Student: The target is a phosphotyrosine protein phosphatase I domain-containing protein from Candidatus Uhrbacteria bacterium.

Target sequence: MGMKILTMCAFGKNRSRYLAEYLEKKGYDTDFAGVCQDHDEVQEKIDVADVIIAVHPDIKEQLQLWYDVKQKMIIGLNVEDRPEVVLPEGKTLDGEAWGDFQEKEVYPKLIKDIEERLK

Starting minibinder sequence: NDEEMMEKLKEAYKQLKEKVKETGGNKEVRELHQELMVGMFFWMRALKEGDEKAKKEIIKKLKEIFKKKEKILKQ

Structure prediction before any mutation:
């Protein structure tokens, strides 16, 4: 009856988790995973999902390479989480600064991108 | 070359996936399968970004994974 959404990133710890929690607060039935987590556990989550949201084109590609996604709808976002890719001059961050970058730069872009797709 | 490596990665993925099924989800085999998926992820990203240094370092890790795979498949 209700649509089940699976959000996916590389390791299932940051981008996909944040996005799933956001969508859950908006009333969606959600779960999250990473393409590099245990294959059979991820496949089980894919099997019960109706829609998969891949946060980056690399995630969408690996999802389609390594998993049986059948006829499921896959929404592809383009949200990079590496400071050294996003910030000028390849600046790296660690610790609290890295977390701050996620909160201020990465997560807002996830939200903006998914809201545009849900309209 | 990169095309040969991609074919080796896809074959190794298939072999380990089948071995996981054959062994009923043996932990060692599942962990190696996951190591391969992590390696494929970083290698493919290095390819797309043209990062030859990262690509070479990741190939070293992938070769270690291939050796472990051969050992497991012969069991």
């Amino acid at each position: 009856m209700g649509m089940k959404i699976l959000t996916m990133c590389a390791f299932g710890k940051n981008r996909s988790r944040y996005l799933a929690e956001y969508l859950e607060k908006k009333g969606y039935d959600t779960d999250f995973a990473g393409v590099c987590q245990d294959h059979d556990e991820v496949q089980e989550k894919i099997d019960v999902a109706d829609v998969i949201i891949a946060v980056h084109p690399d995630i969408k590609e690996q999802l389609q390479l390594w998993y049986d996604v059948k006829q499921k709808m896959i929404i592809g976002l383009n949200v990079e989480d590496r400071p050294e890719v996003v910030l000028p001059e390849g600046k790296t961050l660690d610790g609290e600064a890295w977390g701050d970058f996620q909160e201020k730069e990465v997560y807002p872009k996830l939200i903006k991108d998914i809201e545009e797709r849900l309209k | 070359n990169d095309e040969e490596m991609m074919e080796k990665l896809k074959e190794a993925y298939k072999q380990l996936k089948e071995k996981v099924k054959e062994t009923g989800g043996n932990k060692e085999v599942r962990e190696l399968h996951q190591e391969l998926m992590v390696g494929m992820f970083f290698w493919m990203r290095a390819l797309k970004e043209g990062d030859e240094k990262a690509k070479k370092e990741i190939i070293k890790k992938l070769k270690e994974i291939f050796k472990k795979k051969e050992k497991i498949l012969k069991q």

Tutor: Every structure and binding outcome here is computed, and none is measured.

Student: How does the first trial, Q to I at position 34 in the binder's second helix, change binding?

Tutor: It sharply erodes predicted binding. Q34 hydrogen-bonds to the backbone of target C36 and rests against target Q37, while the variant has no reliable placement. Isoleucine's side chain cannot form that bond, which may explain the loss. The starting design remains the reference, our best so far.

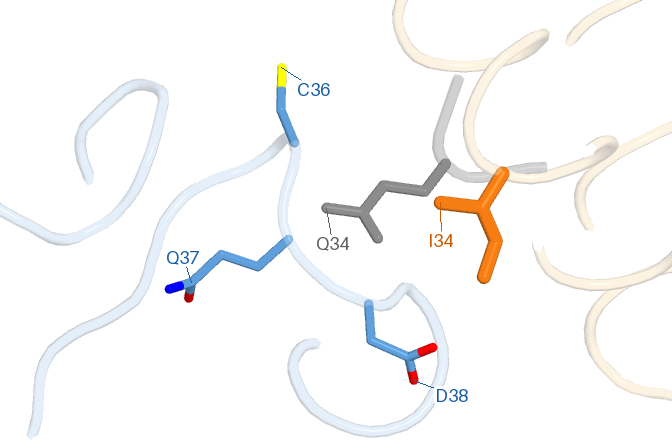
Q to I at position 34, overlaid on the reference pose, with the old side chain gray, the new one orange, and target C36, Q37 and D38 blue. Dashes in these pictures mark polar contacts in a single prediction; a bond that most other predictions lack is treated as absent in the text.

Student: Do Y to A at position 13, M to L at position 40 and F to Y at position 41 weaken or strengthen the association?

Tutor: They weaken it in the prediction. On the first helix, A13 loses tyrosine's hydrogen bonds to target H39 and the W66 backbone, and only grazes W66. Binder M37 also loses target H39 and Y67. Binder L40 and Y41 keep the old contacts, but no substitution can be blamed alone.

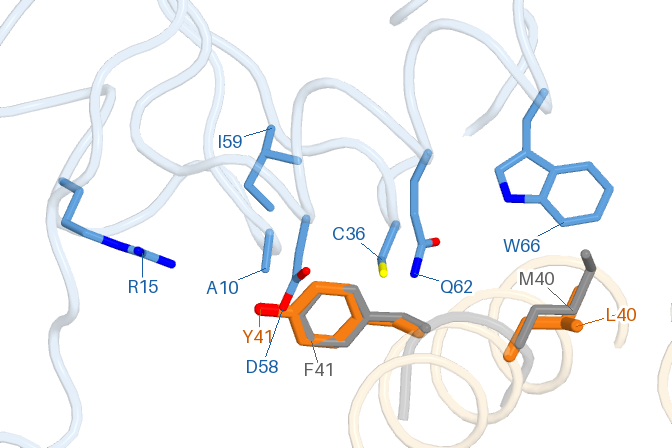
F to Y at position 41 and M to L at position 40, with target A10, C36, I59, Q62 and W66.

Student: Could F to M at position 41, R to H at position 45 and K to E at position 48 cost the binder some grip?

Tutor: Yes, the modelled grip loosens greatly, leaving no dependable pose. Binder K48 normally forms salt bridges with target D58 and E61, which glutamate would probably repel. Losing the binder's F41 ring or R45 may also contribute.

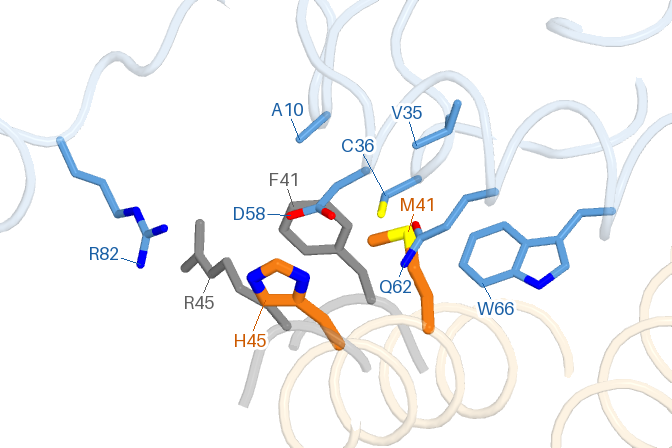
F to M at position 41 and R to H at position 45, overlaid on the reference pose near target C36, Q62 and R82.

Student: Do F to I at position 42, R to P at position 45 and E to R at position 49 reduce the hold?

Tutor: Yes, the predicted hold is much reduced, and the placement is uncertain. In the reference, F42 touches target F11 and E49 pairs with target R82. Arginine could turn that attraction into repulsion, while proline may distort the second helix.

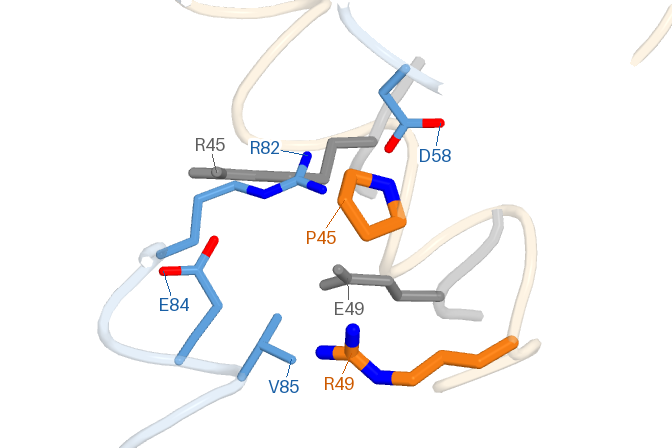
R to P at position 45 and E to R at position 49, with target D58, R82, E84 and V85.

Student: What do Y to I at position 13, R to S at position 30 and R to Y at position 45 do to binding?

Tutor: They severely erode computed binding, and no trustworthy pose emerges. Isoleucine cannot make binder Y13's hydrogen bonds, and serine cannot replace R30's salt bridge to target D38, but the three effects cannot be separated.

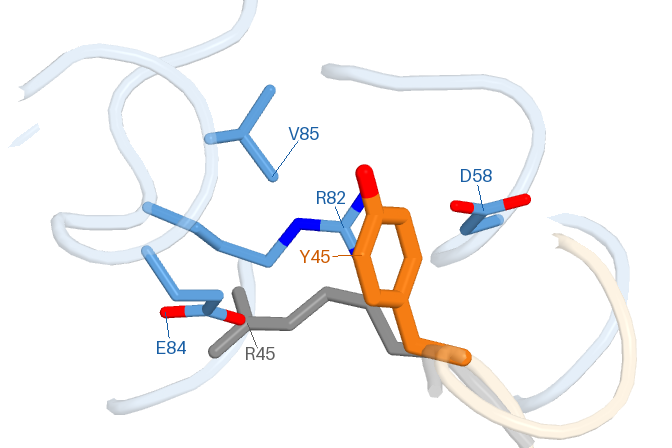
R to Y at position 45, with target D58, R82, E84 and V85.

Student: Does M to Y at position 44, in the second helix, weaken or strengthen the association?

Tutor: It is predicted to weaken it. Tyrosine keeps methionine's contacts with target E61 and L65 and adds Q62, but binder K48 loses its salt bridge to target D58. The bulky ring may shift the helix, gaining packing at the expense of a charge pair.

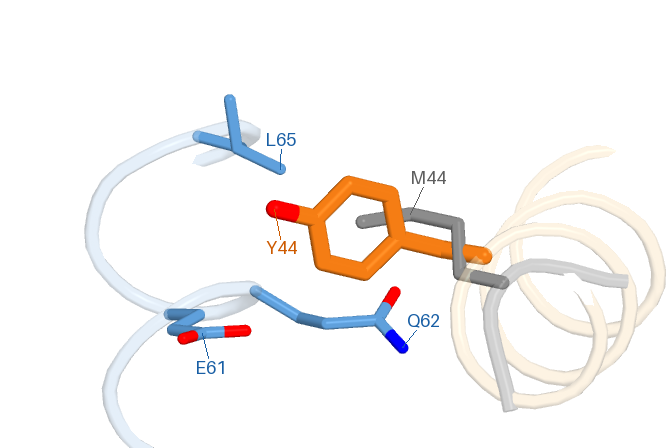
M to Y at position 44, with target E61, Q62 and L65.

Student: Could F to L at position 41, F to Y at position 42 and R to K at position 45 loosen the grip?

Tutor: Yes, the expected grip is far looser, with no convincing pose. Binder F41 normally nestles among target A10, C36, I59 and Q62. Leucine may fill that space poorly, though the other two substitutions, conservative as they look, could also matter.

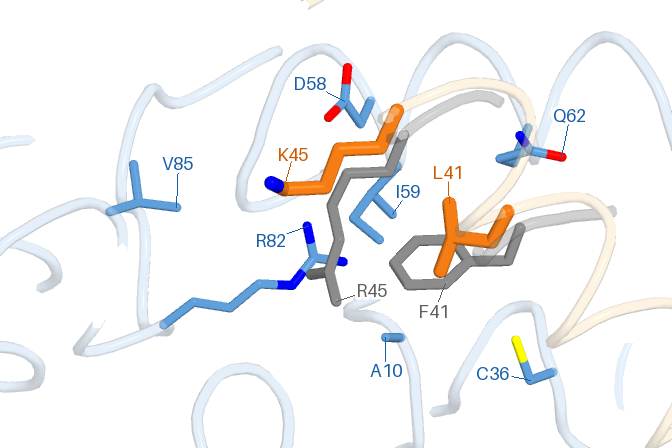
F to L at position 41 and R to K at position 45, with target A10, C36, I59, Q62 and R82.

Student: Does Y to L at position 13 reduce the hold?

Tutor: No, the predicted hold becomes firmer, and this variant becomes the reference. Leucine keeps a nonpolar contact with target W66 but gives up target H39 and tyrosine's hydrogen bonds. Binder M37 also loses target Y67, and binder M44 loses target E61, so the contacts do not explain the gain.

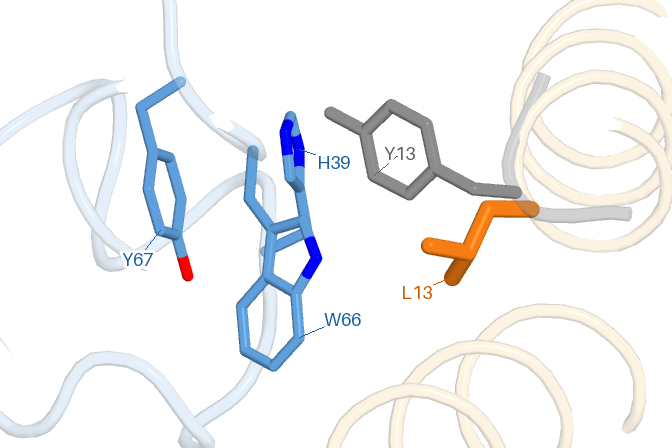
Y to L at position 13, with target H39, W66 and Y67.

Student: How does F to I at position 41 change binding?

Tutor: It greatly erodes predicted binding, and the binder can no longer be placed reliably. This trial isolates position 41. Its flat ring probably fits between target A10, C36, I59 and Q62 in a way that shorter, branched isoleucine cannot.

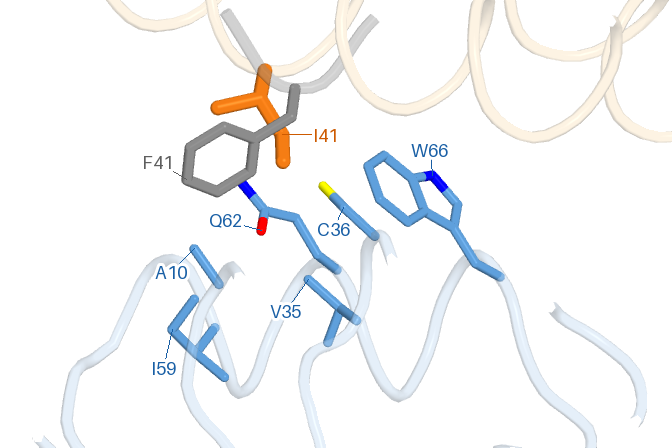
F to I at position 41, with target A10, C36, I59 and Q62.

Student: Does E to F at position 49, in the second helix, weaken or strengthen the association?

Tutor: It weakens the modelled association by a wide margin. Phenylalanine lies against target R82 and V85 but forfeits glutamate's salt bridge to R82. Packing seems a poor replacement for that charge pair.

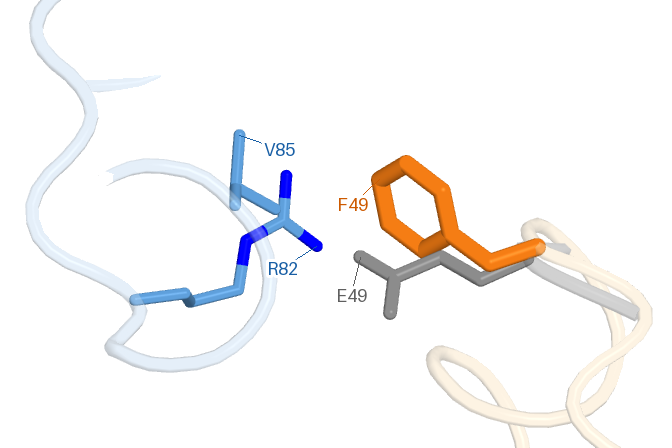
E to F at position 49, with target R82 and V85.

Student: Could H to L at position 33, on the same helix, cost some grip?

Tutor: No, the predicted grip tightens, and L33 joins L13 in the reference. Like histidine, leucine sits against target H39, perhaps offering that ring a better nonpolar surface while favoring the helix. Among other shifts, binder K17 gains a hydrogen bond to the backbone of target W66, binder F41 trades target I59 for F11, and binder M44 trades target L65 for E61.

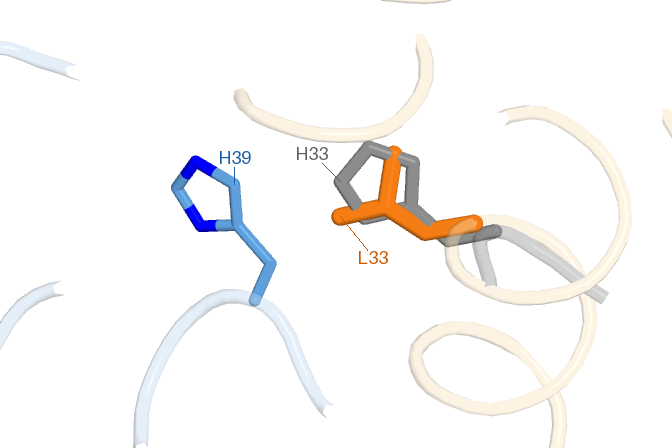
H to L at position 33, with target H39.

Student: Does M to L at position 37, one turn along, reduce the hold?

Tutor: Yes, the computed hold falls steeply. Methionine spans target H39 and W66, whereas leucine touches target Q62 and W66. Binder M44 also loses target E61. With these neighbors, leucine seems to leave target H39 less well covered.

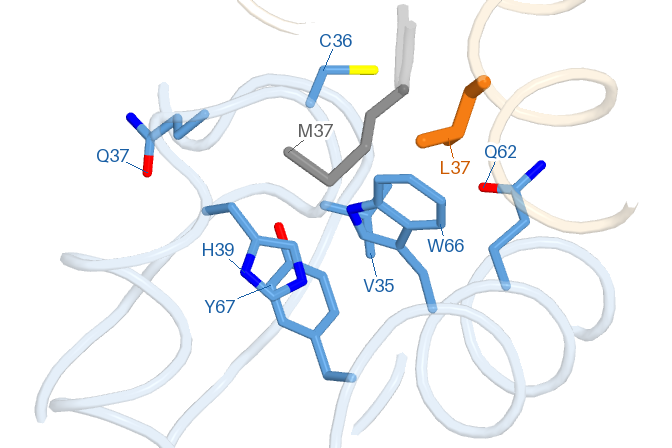
M to L at position 37, with target H39, Q62 and W66.

Student: How do L to N at position 13, V to I at position 38 and E to F at position 49 affect binding?

Tutor: They erode predicted binding badly. N13 still touches target W66, I38 adds target F11, and binder R45 gains salt bridges to target D58 and E80. However, binder positions 45 and 49 both lose target R82. F49 is a plausible cause given its earlier result alone, though it is not isolated here.

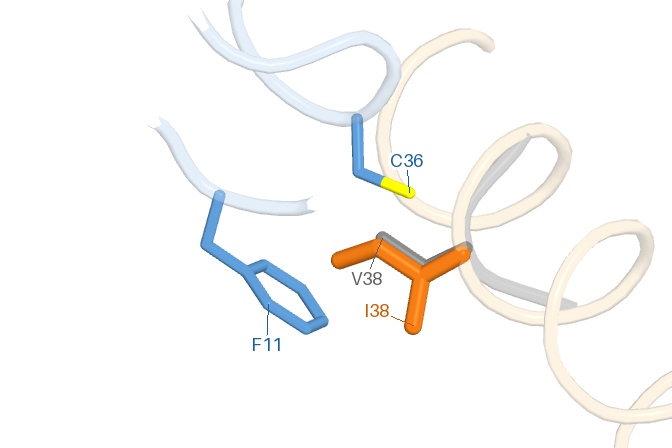
V to I at position 38, with target F11 and C36.

Student: Does M to S at position 40, in the second helix, weaken or strengthen the association?

Tutor: It weakens the expected association. Serine still touches target W66, but amid several gains and losses, binder K17 drops its hydrogen bond to that residue's backbone. Polar serine may suit both the aromatic surface and the helix less well.

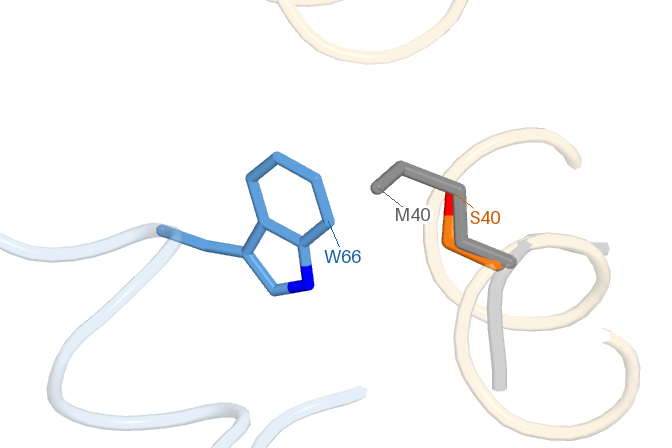
M to S at position 40, with target W66.

Student: Could L to Y at position 13, M to L at position 37 and M to A at position 40 cost some grip?

Tutor: No, the modelled grip tightens, and all three enter the reference. Y13 restores the hydrogen bonds to target H39 and the W66 backbone. Binder L37 now reaches both residues, while binder A40 touches target W66, as does binder K10, a new contact. Since L37 fares badly alone, its fit probably depends on its neighbors, and no single substitution earns the credit.

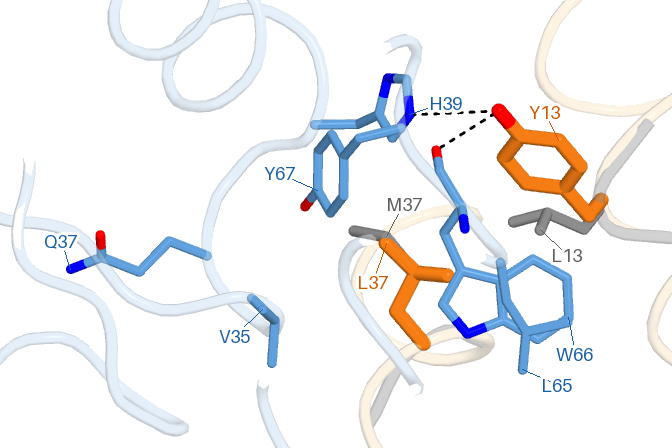
M to L at position 37 and L to Y at position 13, with target H39, W66 and Y67.

Student: Does L to E at position 33 reduce the hold?

Tutor: Yes, the predicted hold is reduced. Glutamate keeps the contact with target H39 but brings a negative charge near target D40, which probably repels it.

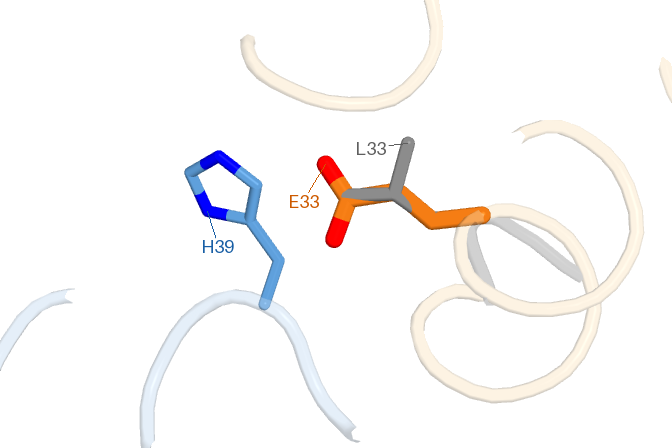
L to E at position 33, with target H39.

Student: How does R to Y at position 45 change binding?

Tutor: It strongly erodes computed binding. Tyrosine still leans on target R82 and removes the clash of positive charges, but binder E49 loses its salt bridge to R82, and binder A40 loses target W66. The rigid ring may disturb an arrangement that arginine allows.

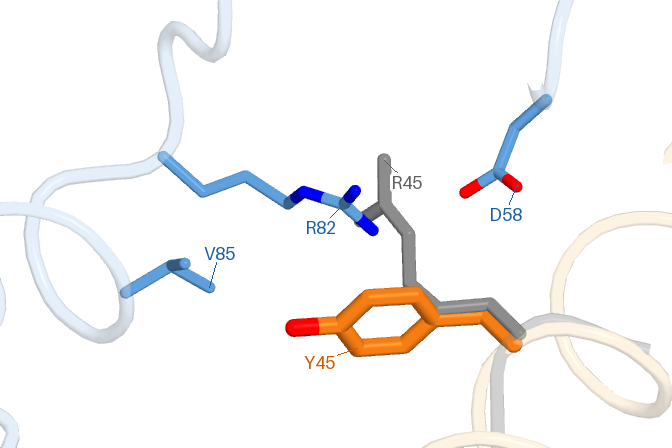
R to Y at position 45, with target D58, R82 and V85.

Student: Which design is best overall?

Tutor: The one from trial 15, which has a confidently modelled interface and is predicted to bind far better than the start. It carries H to L at position 33, M to L at position 37 and M to A at position 40, with position 13 back at tyrosine.

Final sequence: NDEEMMEKLKEAYKQLKEKVKETGGNKEVRELLQELLVGAFFWMRALKEGDEKAKKEIIKKLKEIFKKKEKILKQ

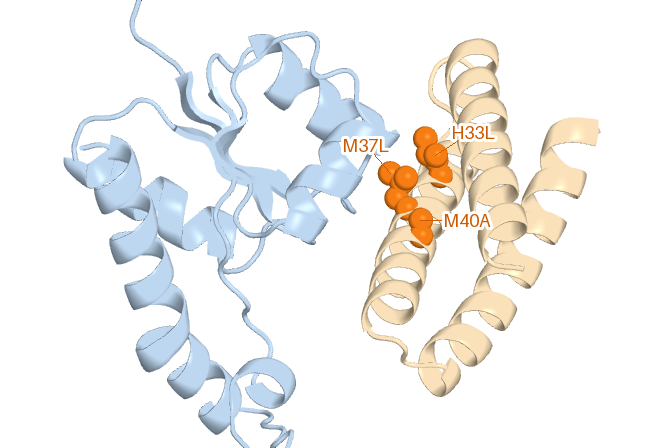
The final complex, with the target pale blue, the binder pale orange and the side chains that differ from the start as orange spheres.

Student: What does this target want from a binder?

Tutor: The predictions favor mostly nonpolar cover for target H39 and W66, supplied by binder Y13, L33, L37 and A40. Positions 13, 37 and 40 are best judged together, since a side chain's value there can depend on the others.

They also favor keeping the binder's Q34 for its hydrogen bond to the backbone of target C36, its F41 ring against target A10, C36 and Q62, and its flexible M44 beside target E61 and L65. Opposite charges pair binder E49 with target R82, binder K48 with target D58 and E61, and binder R30 with target D38, though only E49 is tested alone.

On the binder, the predictions argue against isoleucine at 34 or 41, a negative charge at 33, serine at 40, tyrosine at 44 or 45, and phenylalanine at 49. Each of those three aromatic substitutions costs a salt bridge, and the ring's packing does not appear to make up for it.